Engineer: This site on a Bacteroidota PIN domain nuclease mixes aromatic and aliphatic side chains with charged ones, mostly on helices. How does a minibinder cover the oily surface while accommodating the charges?

The target is MKILLDTHVFIWFAEDDPRLPDEMKRIIEKPWHQVCVSYATFWKIALMVQSGELPASASITEMMEQTIDNGIEIVPLKLEHISRLGTLESHHEEIFERMLAAQALAENLIIVSDNPVYQAYGVPKLWSTPK

The starting binder, 89 residues long, is QSPFSEEELERLEAILYNMEERPAEALAYRRRLKKFKKKSKDGGGPSDEEVEEYEEEWAEMDEEFQEEFVEDLRYFEQVFKNWDEARKQ

Analyst: It lays two helices across the site, pairing hydrophobic packing with salt bridges and hydrogen bonds. All structures and binding effects here are computed predictions, not experimental findings.

Engineer: Every mutation is on the binder, and each mutant is compared with the running best, initially the starting design. What do L73I and F80N do?

Analyst: They are predicted to diminish binding sharply. Ile73 keeps leucine's contacts with the target's Trp43, Leu47 and Phe96. Asn80 retains target Ile95 and hydrogen-bonds to Arg98, but loses Ile82 and Leu85. A small polar amide probably suits that oily patch poorly, though neither mutation is tested alone.

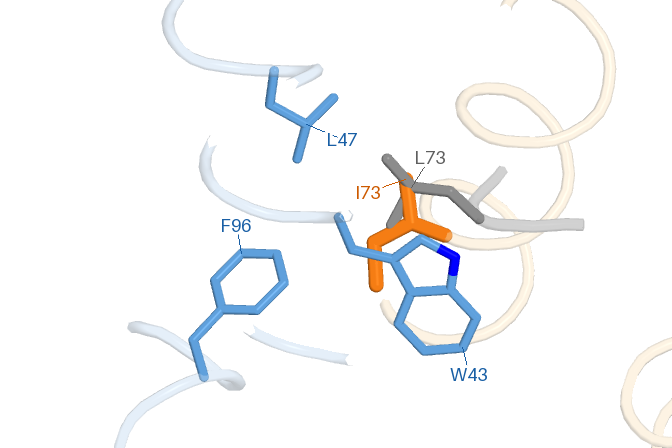
L73I beside target Trp43, Leu47 and Phe96, with the old side chain gray, the new one orange and target residues blue. In every panel, a dashed line is a polar contact in that particular model; the text counts only contacts that most of the models share.

Engineer: What about R30Y, S47T, F76V and W83Y?

Analyst: This mutant ranks lower. Phe76 reaches the target's Trp43, Ile82 and Met99, whereas valine reaches only Trp43, suggesting lost hydrophobic coverage. Tyr30 also gives up salt bridges to target Glu62 and Glu65. Tyr83 still lies against target Gly86, and position 47 makes no steady contact.

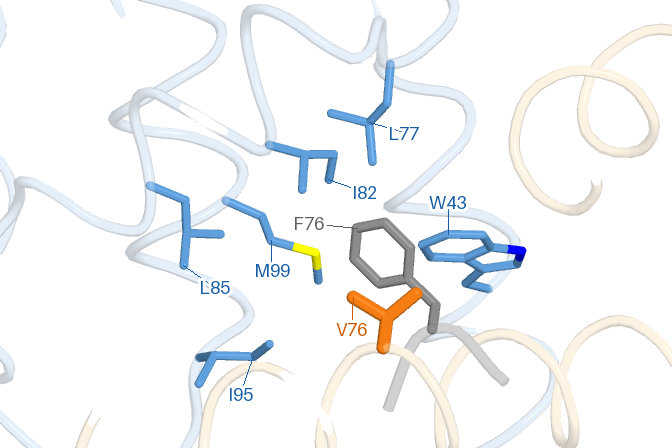
F76V among target Trp43, Leu77, Ile82, Leu85, Ile95 and Met99.

Engineer: How do M19F and E20L fare?

Analyst: Predicted affinity decreases steeply, and the binder has no reliable placement. Met19 ordinarily fits against the target's Tyr39, Trp43 and Leu77, with Glu20 against Pro76. A rigid ring may not fit where flexible methionine does, but there are no dependable new contacts to check.

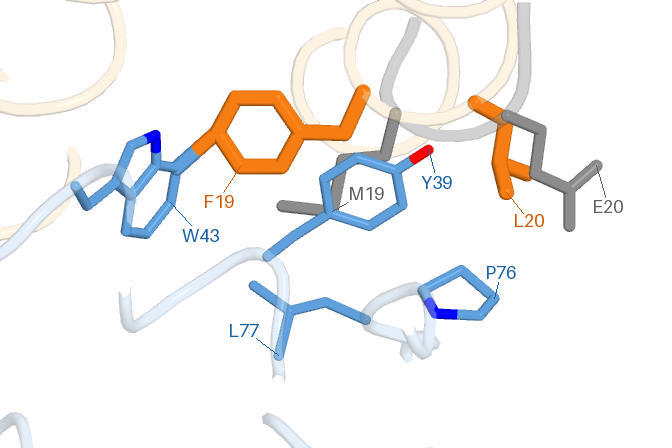
M19F and E20L near target Tyr39, Trp43, Pro76 and Leu77.

Engineer: And L16F, R31F, L73A and F80W?

Analyst: The ranking is essentially unchanged, so the starting design stays. Phe16 keeps leucine's contacts with the target's Leu77, Lys78, Leu79 and Ile82. Ala73 loses target Phe96, and Trp80 trades Ile82 for Arg98. Salt bridges from binder positions 31 and 84 to target Asp69 and Arg98 disappear, so they may be dispensable, or their loss offset.

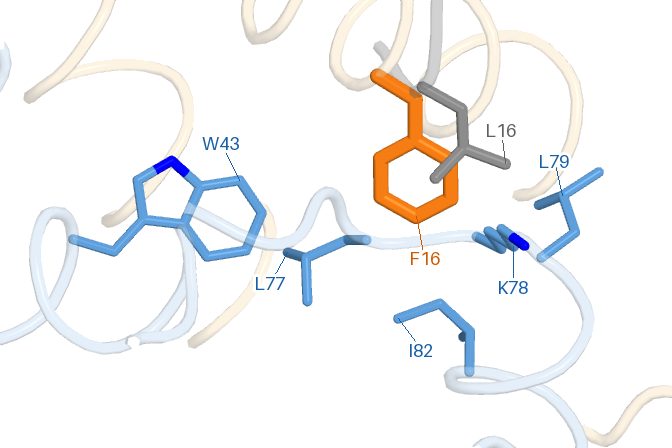
L16F beside target Trp43, Leu77, Lys78, Leu79 and Ile82.

Engineer: What happens with L27V, R30Y, V70I and L73A?

Analyst: Together they are predicted to boost binding, and this becomes the running best. Val27 adds contact with the target's Met64. Tyr30 replaces arginine's salt bridges with packing along target Thr61, Glu62 and Glu65, plus a hydrogen bond to Glu62. Ile70 only grazes the target. Ala73 loses target Phe96, but the binder's Phe76 and Glu77 pick it up, and its Asp72 meets target Trp43. Alanine may let neighbours settle closer, though no single mutation can claim the gain.

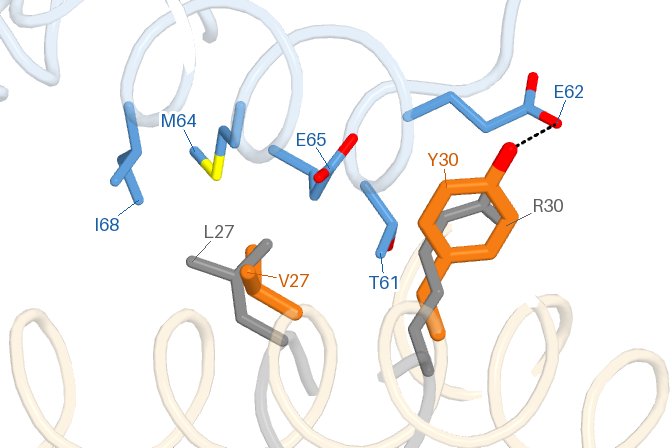
R30Y and L27V against target Thr61, Glu62, Met64, Glu65 and Ile68.

Engineer: From there, what do D62L and D72W do?

Analyst: The mutant ranks far lower. Leu62 touches the target's Thr61 but cannot make aspartate's hydrogen bonds to Ser59 and Thr61, which is plausibly costly. Trp72 finds no partner beyond target Trp43 despite its bulk. The binder's Lys34 also loses its salt bridge, and its Phe76 slips off target Phe96.

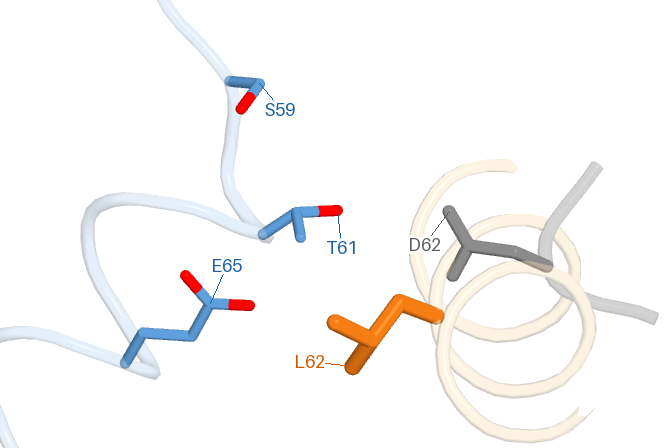
D62L near target Ser59, Thr61 and Glu65.

Engineer: What about M19F with E77I?

Analyst: Predicted affinity decreases greatly, with no trustworthy binding arrangement. Both mutants containing Phe19 behave this way, which casts suspicion on the ring. However, isoleucine also replaces the binder's Glu77, which rests on target Phe96, so the cause remains uncertain.

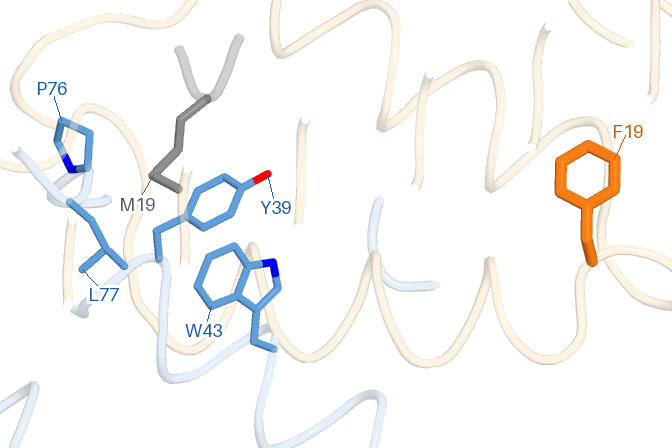
M19F, laid onto the earlier design's pose, near target Tyr39, Trp43, Pro76 and Leu77.

Engineer: How do Y54F and F80I compare?

Analyst: They rank higher, and both carry forward in the running best. Position 54 has no steady target contact either way. Ile80 keeps the target's Leu85 and Ile95 while releasing Ile82, and the binder's Phe76 and Lys81 now reach Ile95 too. A compact hydrophobe may allow snugger packing here, although Y54F could contribute indirectly.

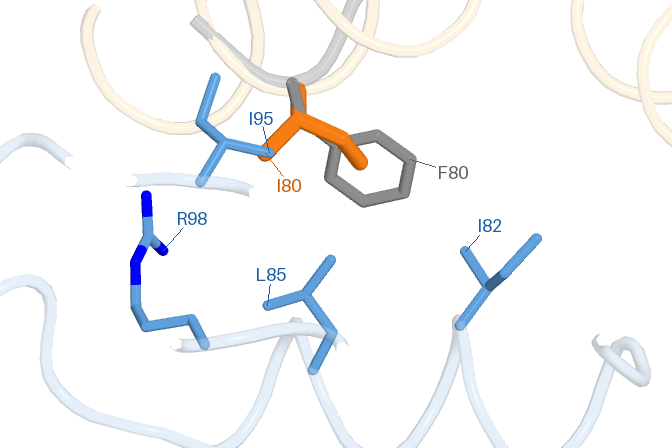
F80I among target Ile82, Leu85, Ile95 and Arg98.

Engineer: What comes of L16F, D62K, F65V and K81L?

Analyst: That combination is predicted to diminish binding. Phe16 and Leu81 keep their predecessors' partners, and position 65 remains marginal. Lys62 gains a salt bridge to the target's Glu62 and touches Ser59, but loses the hydrogen bond to Thr61. The new charge pair may be a poor substitute for that short polar link.

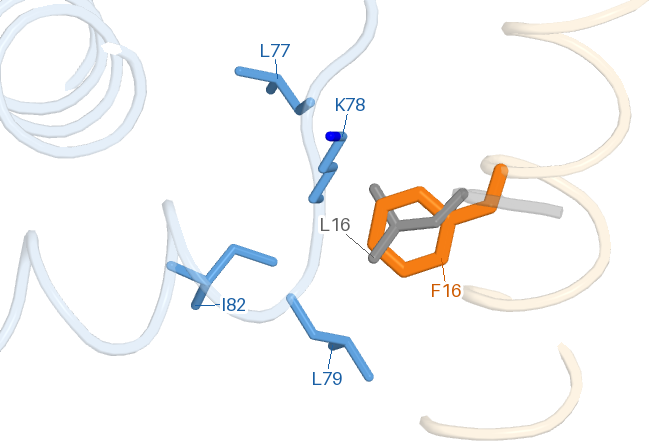
L16F against target Leu77, Lys78, Leu79 and Ile82.

Engineer: And E77I with K81W?

Analyst: This ranks much lower, and its placement is unresolved. The original Glu77 and Lys81 lie against the target's Phe96 and Ile95, so hydrophobic replacements might seem natural. E77I appears in both this and an earlier unresolved mutant, but never alone, and the contacts offer no explanation.

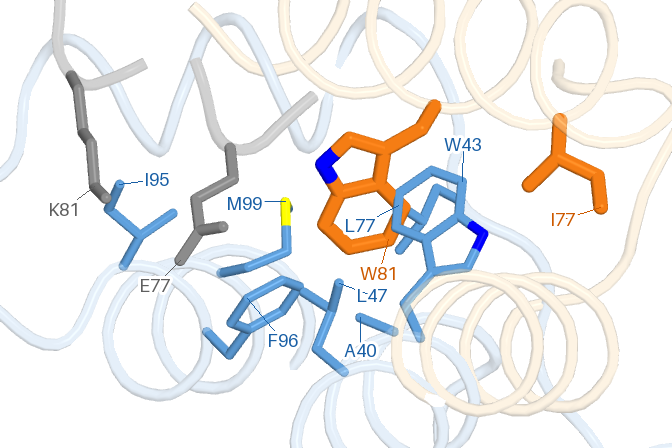
E77I and K81W, laid onto the earlier design's pose, near target Trp43, Leu47, Ile95, Phe96 and Met99.

Engineer: What do M19K and W83Y give?

Analyst: Predicted affinity decreases. Lys19 keeps only the target's Tyr39, losing Trp43, Pro76 and Leu77, and the binder's Leu16 loses target Ile82. Tyr83 stays on target Gly86 and adds a hydrogen bond to its backbone. The likelier cost is placing a charge in methionine's hydrophobic niche.

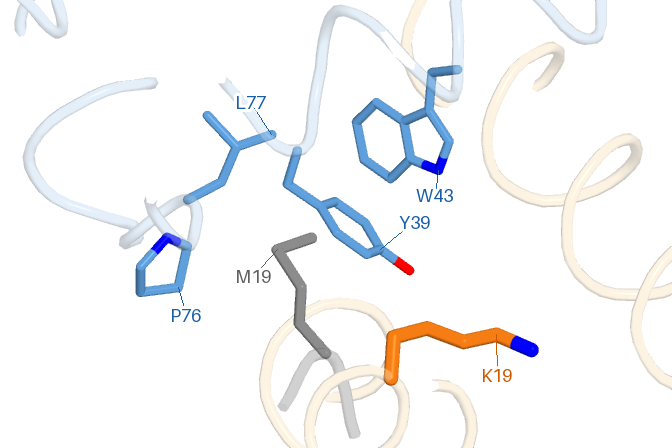
M19K beside target Tyr39, Trp43, Pro76 and Leu77.

Engineer: How about L9M and L16E?

Analyst: The pair ranks lower. Met9 merely brushes the target's Leu79, which leucine packs against. Glu16 touches Leu79 and hydrogen-bonds to its backbone, but abandons target Leu77, Lys78 and Ile82. Since phenylalanine preserves those contacts, this stretch seems to prefer a nonpolar partner.

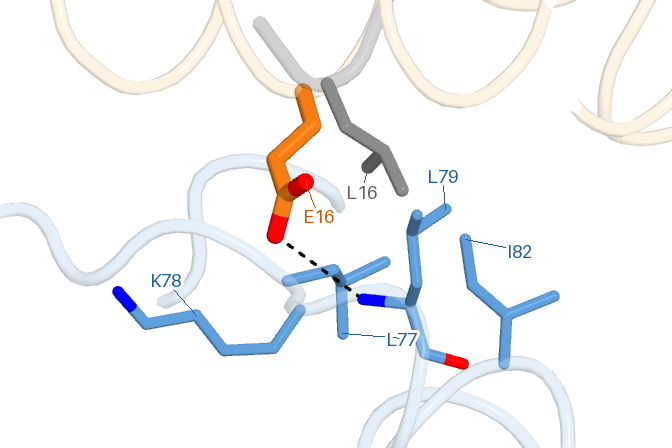
L16E beside target Leu77, Lys78, Leu79 and Ile82.

Engineer: What is the effect of I15E and K81H?

Analyst: They are predicted to diminish binding severely, leaving no dependable pose. Ile15 normally lies on the target's Trp43, and Lys81 on Ile95. A carboxylate against the tryptophan ring could be costly to strip of water, but histidine's share is unknown.

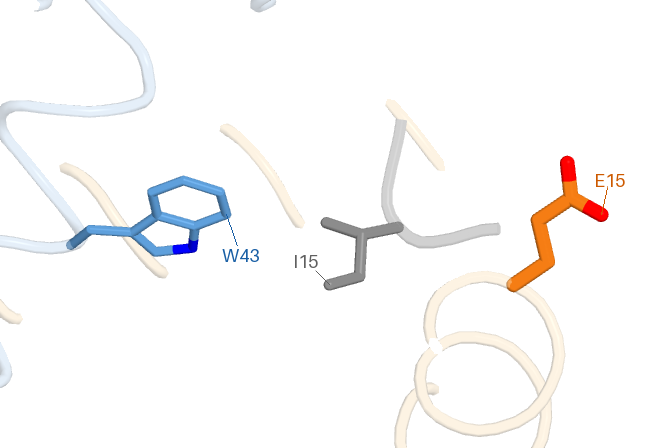
I15E, laid onto the earlier design's pose, next to target Trp43.

Engineer: And Y30F, D62N, F69L and D72M?

Analyst: The result ranks lower. Phe30, Asn62 and Met72 preserve the existing contacts. Leu69 keeps the target's Trp43, Ala46 and Ile60 but loses Tyr39, Phe42 and Met64. Leucine probably underfills the pocket that phenylalanine spans, despite some new packing by other binder residues.

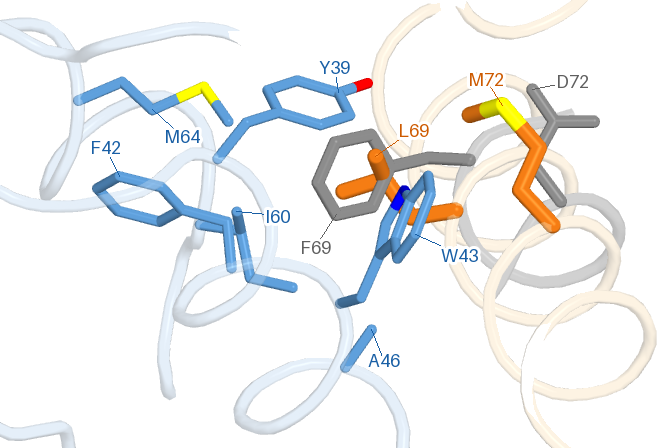
F69L and D72M near target Tyr39, Phe42, Trp43, Ala46, Ile60 and Met64.

Engineer: Where do E20W and F76S land?

Analyst: Predicted affinity decreases with these. Trp20 touches the target's Pro76, just as glutamate does. Ser76 retains target Trp43 but loses Ile82, Ile95, Phe96 and Met99. As with valine, a small side chain seems unable to bridge this hydrophobic surface.

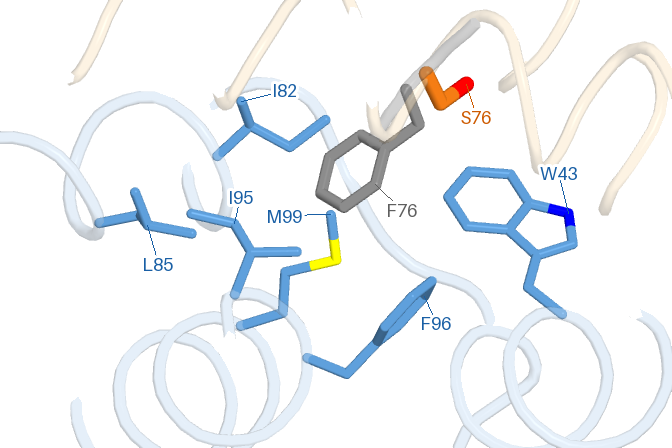
F76S among target Trp43, Ile82, Leu85, Ile95, Phe96 and Met99.

Engineer: What about P3M and A26M?

Analyst: Predicted affinity increases, making this the running best. Met3 reaches from a binder loop to the target's Gly86, where proline makes no steady contact. Met26 keeps alanine's partner, target Thr61, perhaps covering it more fully. The binder's Gln66 also gains a hydrogen bond to the backbone of target Ile60, but that bond appears in lower-ranking mutants too. The added reach may help, though the mutations cannot be credited separately.

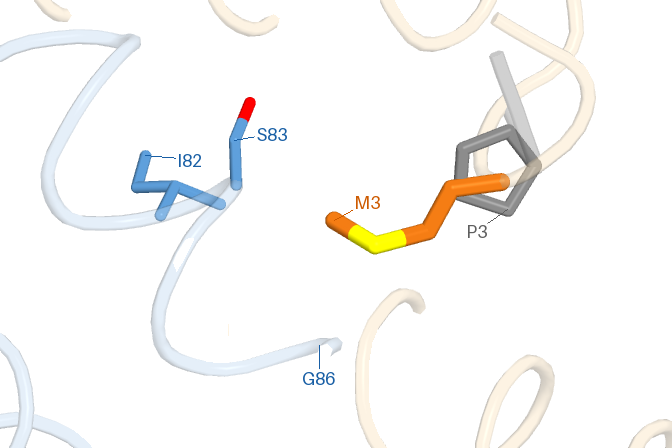
P3M near target Ile82, Ser83 and Gly86.

Engineer: How do F65L, F69S, F76V and K81R fare?

Analyst: They rank far lower. Ser69 and Val76 each keep only the target's Trp43, giving up the broad contacts of both phenylalanines. Leu65 settles against target Ile60 and Arg81 stays on Ile95, but that apparently cannot make up for two underfilled hydrophobic patches.

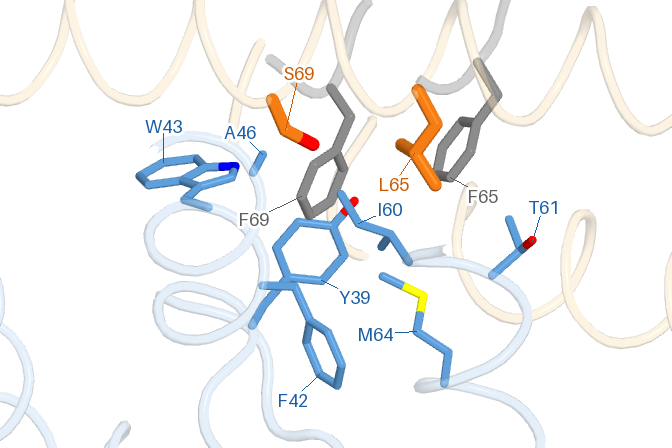
F69S and F65L near target Tyr39, Phe42, Trp43, Ala46, Ile60, Thr61 and Met64.

Engineer: Which design is best overall?

Analyst: The one carrying P3M, A26M, L27V, R30Y, Y54F, V70I, L73A and F80I. It ranks far higher than the start, and its modelled interface is confident.

Its sequence is QSMFSEEELERLEAILYNMEERPAEMVAYYRRLKKFKKKSKDGGGPSDEEVEEFEEEWAEMDEEFQEEFIEDARYFEQVIKNWDEARKQ

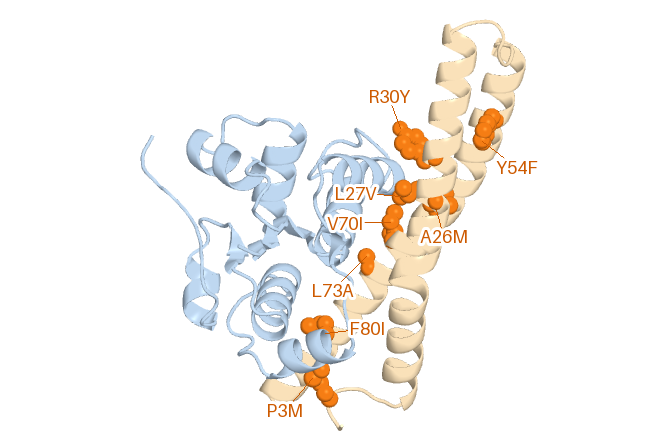
The final complex, with the target pale blue, the binder pale orange and side chains that differ from the start as orange spheres.

Engineer: So what does this target want from a binder?

Analyst: The predictions favor hydrophobic coverage around the target's Trp43, with the caveat that mutations always come in groups. On the binder, that means large aromatics at 69 and 76, flexible methionine at 19, and nonpolar residues at 15 and 16. Beside these, they favor compact Ala73 and Ile80. Around the edge, they favor Asp62 hydrogen-bonding to target Thr61, Val27 and Tyr30 along the target helix bearing Glu65, and methionines at 3 and 26.

They disfavor shrinking binder Phe69 or Phe76, putting charges at 15, 16 or 19, placing asparagine at 80, and losing the hydrogen bonding at 62. Extra hydrophobicity is not enough by itself, since every mutant with Phe19 or Ile77 lacks a reliable pose.